# Tuning an antibody against a tellurite resistance-like protein

The starting design is an antibody Fv whose loops rest on the strands and neighboring loops of a tellurite resistance-like domain-containing protein from Alphaproteobacteria. All structures and binding effects here are predicted, not measured.

Target: MTTDLPDGIKPYKRTATFSEDTVPAGLLAEHSTKDGVWGLIRIEEGKLRYVVTDPRRASTEVLLTPECEPGVVEPTILHRVEPVGAVRFHVQFLRVADATPFADKDEGGAHDQR

Starting design: VH: QVQLQESGPGLVKPSETLSLTCTVSGFSYSDQVSHWVRQAPGKGLEWLGVILVRGLKLYNTPFTSRLTISVDTSKNQFSLKLSSVTAADTAVYYCARGGFNSIEHWGQGTLVTVSS VL: EIVLTQSPDFQSVTPKEKVTITCRASQSVDTHLHWYQQKPDQSPKLLIKHASIRASGIPSRFSGSGSGTDFTLTINSLEAEDAATYYCQQAYDYPETFGQGTKLEIK

Here is the predicted structure of the unmutated complex.
Amino acid sequence: MTTDLPDGIKPYKRTATFSEDTVPAGLLAEHSTKDGVWGLIRIEEGKLRYVVTDPRRASTEVLLTPECEPGVVEPTILHRVEPVGAVRFHVQFLRVADATPFADKDEGGAHDQR
Amino acid sequence: QVQLQESGPGLVKPSETLSLTCTVSGFSYSDQVSHWVRQAPGKGLEWLGVILVRGLKLYNTPFTSRLTISVDTSKNQFSLKLSSVTAADTAVYYCARGGFNSIEHWGQGTLVTVSS
Amino acid sequence: EIVLTQSPDFQSVTPKEKVTITCRASQSVDTHLHWYQQKPDQSPKLLIKHASIRASGIPSRFSGSGSGTDFTLTINSLEAEDAATYYCQQAYDYPETFGQGTKLEIK
Repeated sequence: MTTDLPDGIKPYKRTATFSEDTVPAGLLAEHSTKDGVWGLIRIEEGKLRYVVTDPRRASTEVLLTPECEPGVVEPTILHRVEPVGAVRFHVQFLRVADATPFADKDEGGAHDQR
Repeated sequence: QVQLQESGPGLVKPSETLSLTCTVSGFSYSDQVSHWVRQAPGKGLEWLGVILVRGLKLYNTPFTSRLTISVDTSKNQFSLKLSSVTAADTAVYYCARGGFNSIEHWGQGTLVTVSS
Repeated sequence: EIVLTQSPDFQSVTPKEKVTITCRASQSVDTHLHWYQQKPDQSPKLLIKHASIRASGIPSRFSGSGSGTDFTLTINSLEAEDAATYYCQQAYDYPETFGQGTKLEIK
């Protein structure tokens, strides 16, 4: 099932650039973003395997490169990433631009999501 | 190699919708990112937005209420609609494609004039 | 939004001279800064990607340097055909932005 992106989705947070040596362990393991939080996995250099593991979606495995469109992370969908040799990448988080304030610093953070 | 060509009306009346199509031909990586950029006469480049094949759309802030970018993979085309135009929207419009953050391929540009 | 400020806005230059154009970002863009050349009545053309990597087919007299907030495009022996407007661009964060441009003319 292909998920339609909601109208009004806007970027709000960008992670630091990760390498094969600095990528958080949580991203290498199965994880997800919070409800309402989308992600774009943007490859700066090298290659990164993006694996969707959630039973609610077809099992997919995509090799991301700087020349392809970013990997799209749907809210709550289980996934992981896997460096393929040397890589540099980051995640751009997005949400629907509503008036709901975030008082929590953990909104879709890279520490334990993605 | 890859070629991009903008097409659409060169003259649009104020308050109406500007509509352009970019046709992609030649060899192209199917997963490259598609952009629209414009340039008002005598002015600099202004990034309008980007679209992925999966429908994710990111627009420059001033355009979020007026701009729609879409893609038709069956025709190798992507399109721009800008509603409620004024004379300030008179510009050369470029379609473009590239990978991460650099814009490697540019169309020739098409001038759209907003005039009564 | 990340603002890119180029300097100078305009420069009249003599062939064979070294030309330096700067781009300052309002916040760090790491090395995700690109340079484009736009000759009169033409589309922009990618010159330098990722701050320092020449795009395919770009003459070796063009070079780029910098990281973080301060970037430089250098032309190391200007040729007449280099008369153009030069733009820096970042896509480190959305929205993507361009500098205001630097126009080079030949004396």

HC and LC mark heavy- and light-chain residues, and unprefixed residues belong to the target. Numbering runs sequentially along each chain.

The heavy chain follows the loop from P66 to P70 and covers a hydrophobic patch around I9, L40 and L94. The light chain meets the charged R14, R42, E44 and R88. Each design builds on the current lead, and its swaps carry forward only if it takes over.

## 1. HC G55→A

HC G55 only grazes L5. Imagine an alanine there: how would affinity compare?

Predicted affinity is lower, with no reliable placement on the target. The loop may need glycine's backbone freedom.

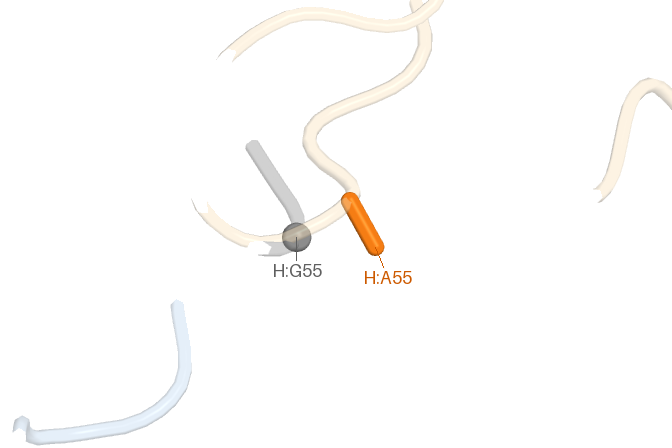
HC G55→A, with no target residue near enough to draw; close-ups show old side chains in gray, new ones in orange and target residues in blue. Dashes in these pictures mark polar contacts in a single prediction; the text counts only contacts that most of the models share.

## 2. HC D31→S / HC G99→I / LC H32→W

HC D31 rests on C68 and bonds backbone to backbone with E69, HC G99 skims P66 and E67, and LC H32 hydrogen-bonds to E44. Are these swaps an improvement or a regression?

They are a predicted regression. The binding geometry is uncertain, though the bulkier isoleucine or tryptophan could crowd the interface.

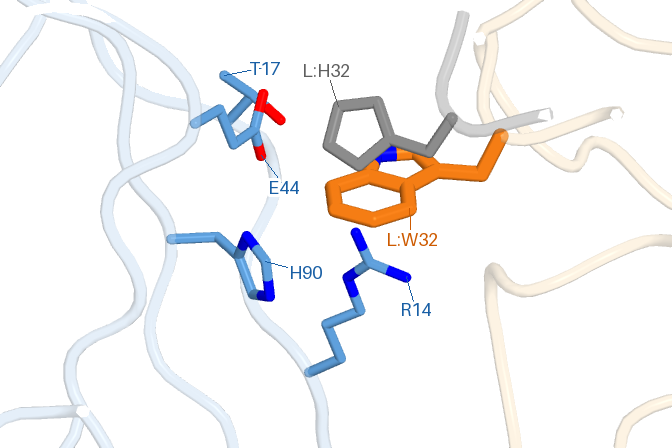
LC H32→W beside R14, T17, E44 and H90.

## 3. HC F100→R / LC Y92→R

HC F100 lies against R42, I43, E44, P66 and H90, while LC Y92 hydrogen-bonds to R14. How would two arginines change engagement?

Modelled engagement weakens, and no clear pose emerges. Trading aromatic rings for positive charges beside target arginines plausibly causes repulsion.

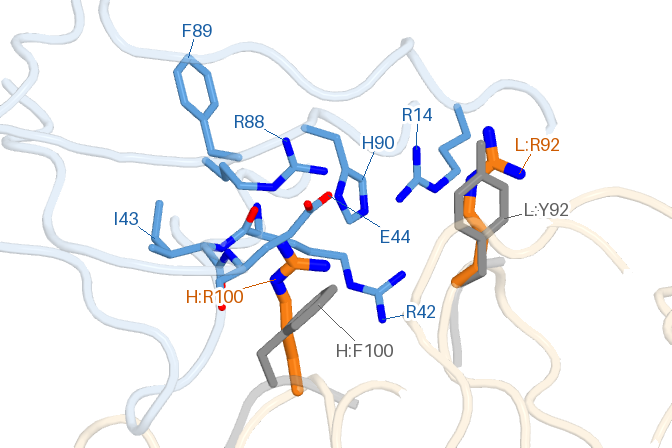
HC F100→R / LC Y92→R laid onto the earlier pose, near R14, R42, E44 and H90.

## 4. HC D31→N / HC F100→Y / LC D93→N

HC D31 meets C68 and E69, HC F100 covers the area around R42 and H90, and LC D93 leans on R14. Which way does binding move, if at all?

Predicted binding holds level, so the starting design remains the current lead. HC N31 and HC Y100 preserve most of the old contacts, probably explaining the tie, while LC N93 only brushes R14.

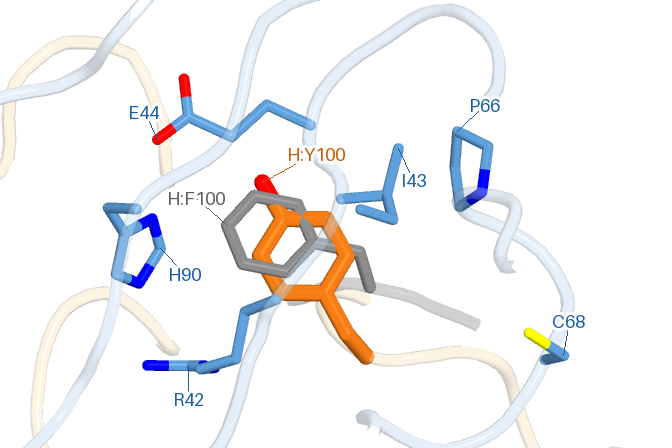
HC F100→Y among R42, E44, P66 and H90.

## 5. HC Q32→W / HC L56→V / LC D30→W

HC Q32 grazes E67 and E69, HC L56 nestles against L5, I9 and L40, and LC D30 forms a salt bridge with R88. Do these swaps damage binding?

They do in the prediction, which offers no dependable pose. Shorter reach into the hydrophobic patch, lost charge or added bulk could each contribute.

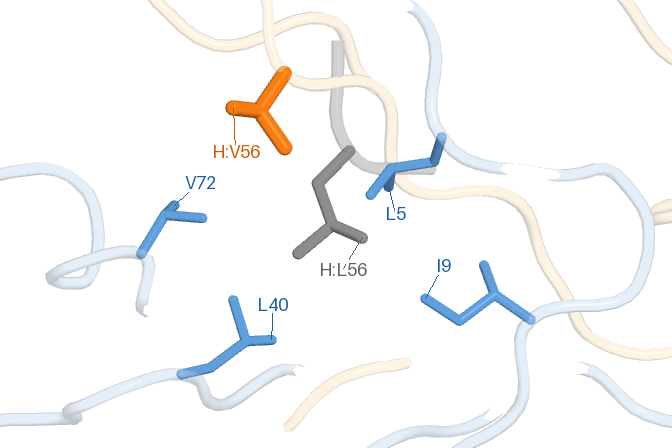
HC L56→V near L5, I9, L40 and V72.

## 6. HC D31→N

HC D31 touches C68 and bonds to the backbone of E69. If it alone becomes asparagine, how does affinity compare?

Computed affinity is higher, making this the current lead. HC N31 keeps both contacts and also packs against E69. Removing a negative charge beside E67 and E69 likely eases repulsion.

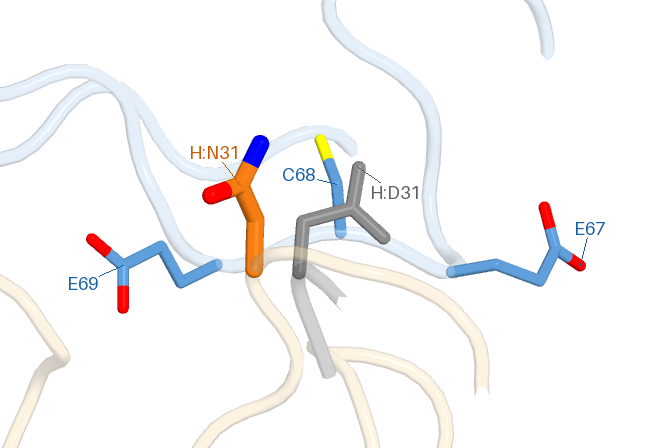
HC D31→N alongside E67, C68 and E69.

## 7. HC V33→H / HC L56→F / LC H32→S

HC V33 touches E69, HC L56 occupies the hydrophobic patch, and LC H32 now hydrogen-bonds to R14 and E44. Is this combination a step forward or back?

It is a predicted step back. Larger heavy-chain residues may fit poorly, or serine may fall short of histidine's partners, but no trustworthy structure settles the matter.

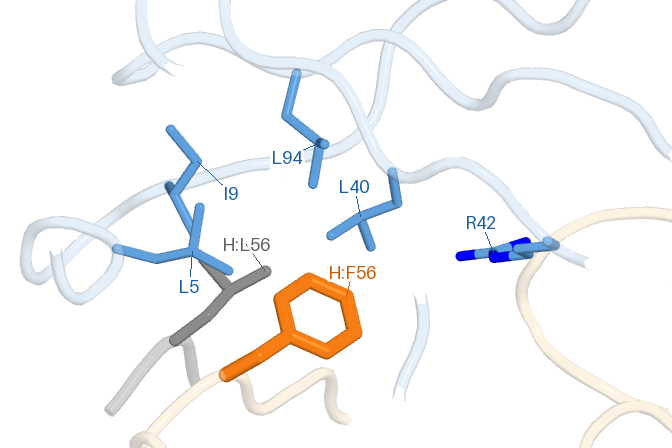
HC L56→F near L5, I9, L40 and L94.

## 8. HC Y29→D / HC L52→E

HC Y29 just reaches E67, and HC L52 rests against E69 and P70. What do two acidic residues do to engagement?

They strengthen it in the model, and both enter the current lead. HC E52 forms a salt bridge with R42, a plausible source of the gain, while HC D29 has no lasting contact. Nearby, HC N31 shifts its backbone bond from E69 to E67, so loop rearrangement may also matter.

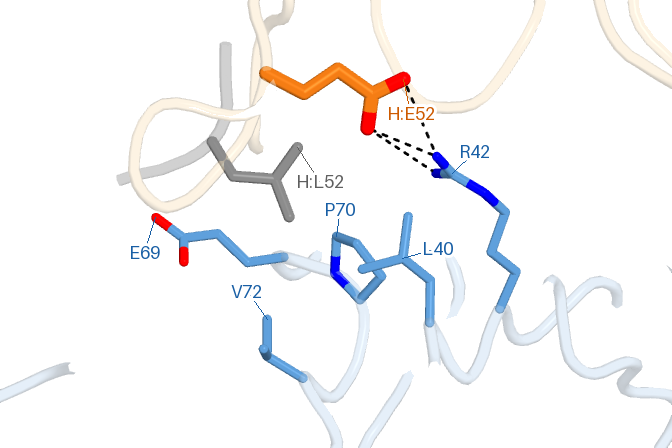
HC L52→E with L40, R42, E69 and P70.

## 9. HC V53→A / HC K57→R / LC D93→N

HC V53 contacts E69, P70 and V72, HC K57 skims I9, and LC D93 brushes R14 and Q92. Does binding rise, fall or hold?

It is predicted to hold, and the current lead stays. HC A53 retains only E69, and the other two positions remain marginal. Valine's extra packing appears dispensable.

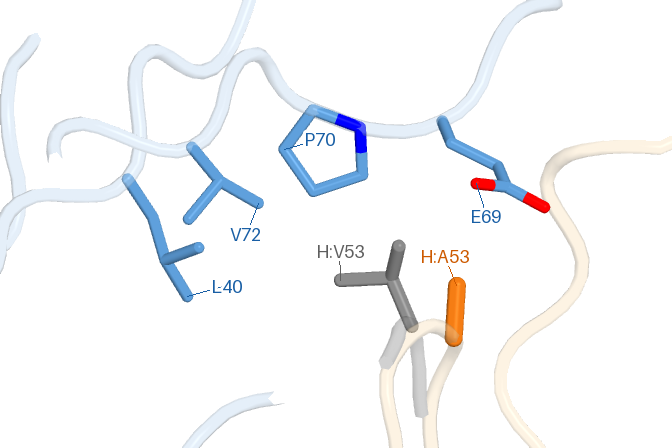
HC V53→A beside L40, E69, P70 and V72.

## 10. HC V53→P / HC G99→R / LC D30→E

HC V53 touches E69, P70 and V72, and HC G99 has no steady partner. LC D30 bonds to T17 and R88 but sits near the like-charged E44. Does binding suffer with these swaps?

No, predicted binding improves, and all three carry forward. HC R99 forms a salt bridge with E67, HC P53 rests on E69, and LC E30 leaves E44 and R88 to engage A16 and T17. HC D29 and HC S30 also gain contacts with E67. Better charge matching probably helps, though no swap is tested alone.

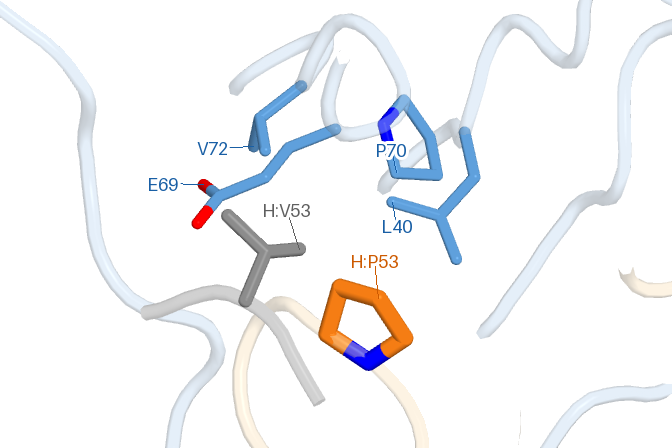
HC V53→P beside L40, E69, P70 and V72.

## 11. HC L56→I / LC D93→S

HC L56 now lies against I9 and L94, while LC D93 grazes R14 and Q92. Picture isoleucine and serine instead: how does affinity compare?

Expected affinity is lower. HC I56 keeps L94 but exchanges I9 for L5 and L40, LC S93 has no stable contact, and HC P53 and HC R54 lose some packing. Branching close to the backbone may unsettle this heavy-chain loop.

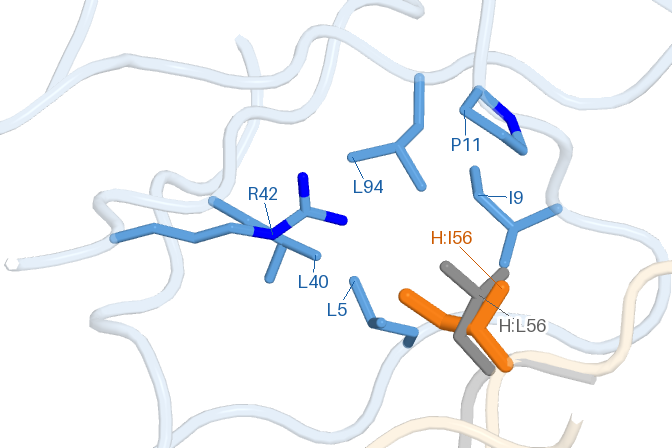
HC L56→I among L5, I9, L40 and L94.

## 12. HC F100→Y / LC D93→N

HC F100 sits against R42 and H90, and LC D93 lightly touches R14 and Q92. Is this pair better or worse for binding?

Neither: it is predicted to perform on par and is not kept. HC Y100 has the same partners, suggesting either ring fits. LC N93 settles against R14, and LC E30 gains a salt bridge there without evident benefit.

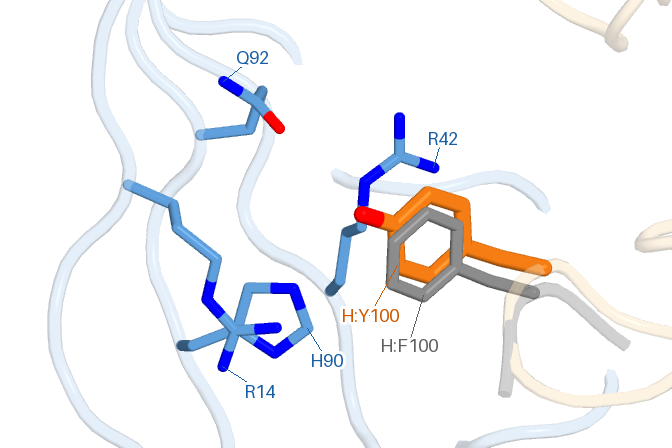
HC F100→Y with R14, R42, H90 and Q92.

## 13. HC D29→V

HC D29 leans on E67. How would valine alter engagement?

Predicted engagement weakens sharply. HC V29 has no steady contact, and HC S30 and HC N31 lose hydrogen bonds to the backbones of E67 and P66, respectively. The branched valine may distort the loop that positions these neighbors.

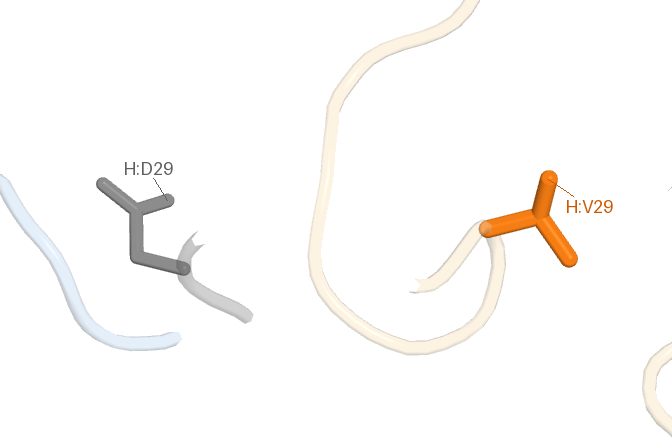
HC D29→V, with the old binder laid onto the new pose and no target residue close enough to draw.

## 14. HC R99→L / HC F100→Y

HC R99 touches P66 and pairs with E67, while HC F100 contacts R42 and H90. In which direction does binding go?

Computed binding goes down. HC L99 only skims P66 and E67, although HC Y100 adds a hydrogen bond to H90. Since tyrosine is tolerated in designs 4 and 12, the lost salt bridge is the likelier cause.

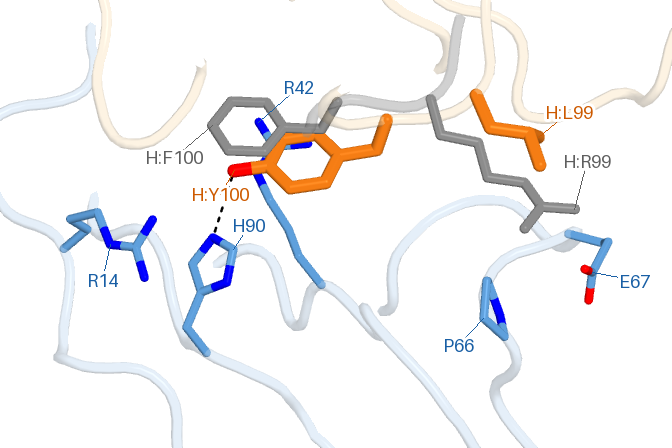
HC R99→L / HC F100→Y near R42, P66, E67 and H90.

## 15. HC D29→K / HC R54→V

HC D29 touches E67. HC R54 forms a salt bridge with E69, bonds to the P70 backbone and contacts T2, L5 and V72. Does replacing both harm binding?

No, predicted binding is stable, and the current lead stands. HC K29 has no steady partner, and HC V54 rests on L5 and P70. New contacts elsewhere, including LC E30 with R14, may compensate. Lost negative charge alone therefore seems unlikely to explain design 13.

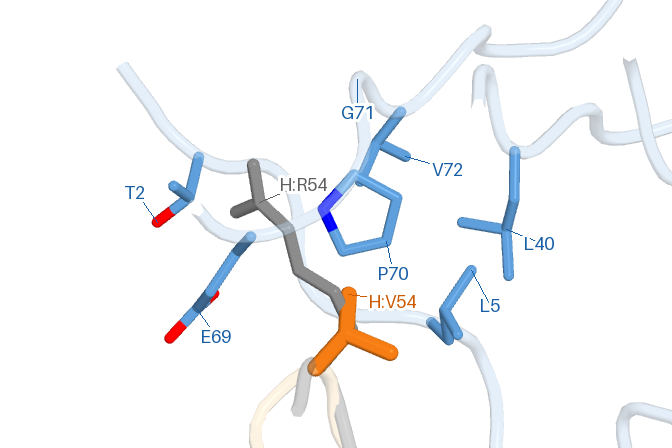
HC R54→V with L5, E69, P70 and V72.

## 16. HC N31→Q

HC N31 hydrogen-bonds to the backbones of P66 and C68. Suppose its side chain grows by one carbon: how does affinity compare?

Predicted affinity is far lower. HC Q31 bonds to E67 and C68 instead, while HC D29, HC S30 and HC R99 lose contacts with that loop. The longer amide probably pushes a close fit out of register.

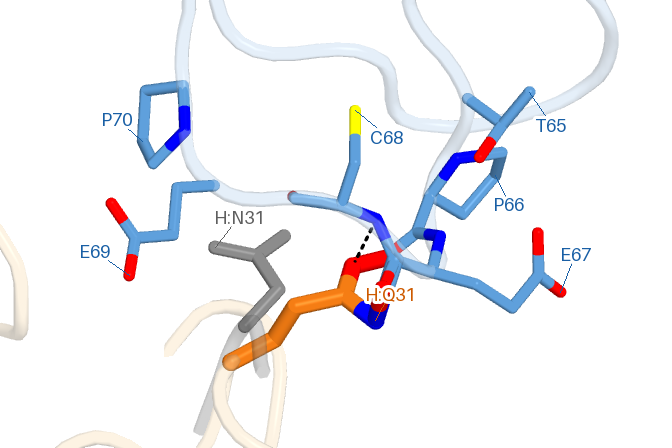
HC N31→Q against the target loop from T65 to P70.

## 17. HC L58→V / HC N101→E / LC D93→N

HC L58 rests on P11, HC N101 grazes E44, and LC D93 brushes R14 and Q92. Is this design an improvement or a regression?

It is a predicted improvement and becomes the current lead. HC V58 keeps P11, LC N93 stays peripheral, and HC E101 forms a salt bridge with R14. That pairing is the likeliest explanation, although its effect is not isolated.

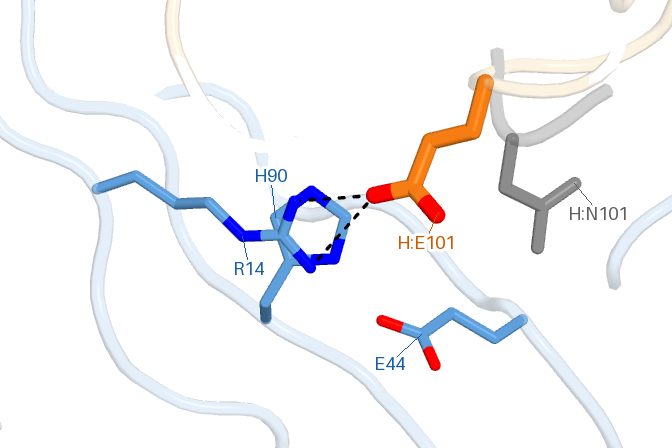
HC N101→E near R14, E44 and H90.

## What the predictions favor

Design 17 is the best overall, with a confidently modelled interface and far better predicted binding than the start. It accumulates the swaps from designs 6, 8, 10 and 17.

Final design: VH: QVQLQESGPGLVKPSETLSLTCTVSGFSDSNQVSHWVRQAPGKGLEWLGVIEPRGLKVYNTPFTSRLTISVDTSKNQFSLKLSSVTAADTAVYYCARGRFESIEHWGQGTLVTVSS VL: EIVLTQSPDFQSVTPKEKVTITCRASQSVETHLHWYQQKPDQSPKLLIKHASIRASGIPSRFSGSGSGTDFTLTINSLEAEDAATYYCQQAYNYPETFGQGTKLEIK

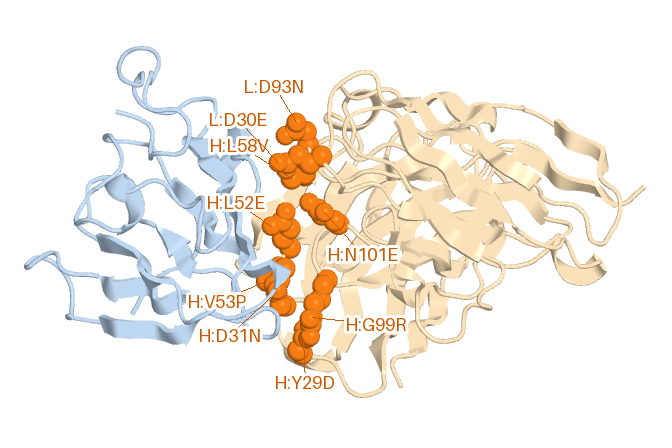
The final complex, with the target in pale blue, the binder in pale orange and side chains that differ from the start as orange spheres.

The predictions favor matching charge locally: glutamates at HC 52 and HC 101 face R42 and R14, and arginine at HC 99 faces E67. Each arrives alongside other swaps, so its individual value is inferred. The clearest single preference is asparagine at HC 31, short and neutral, which joins HC S30 in gripping the backbone from P66 to C68.

For packing, they favor leucine at HC 56 on the hydrophobic patch and an aromatic ring at HC 100 against R42 and H90. HC V58 and LC Y94 cover P11, LC Y92 holds R14, and the polar LC E30 and LC H32 bond to T17. HC 53 and HC 54 appear more forgiving.

The predictions argue most strongly against valine at HC 29 and glutamine at HC 31, and also against alanine in place of HC G55. Combined swaps further suggest avoiding a reshaped HC L56 or new positive charges beside R14 and R42.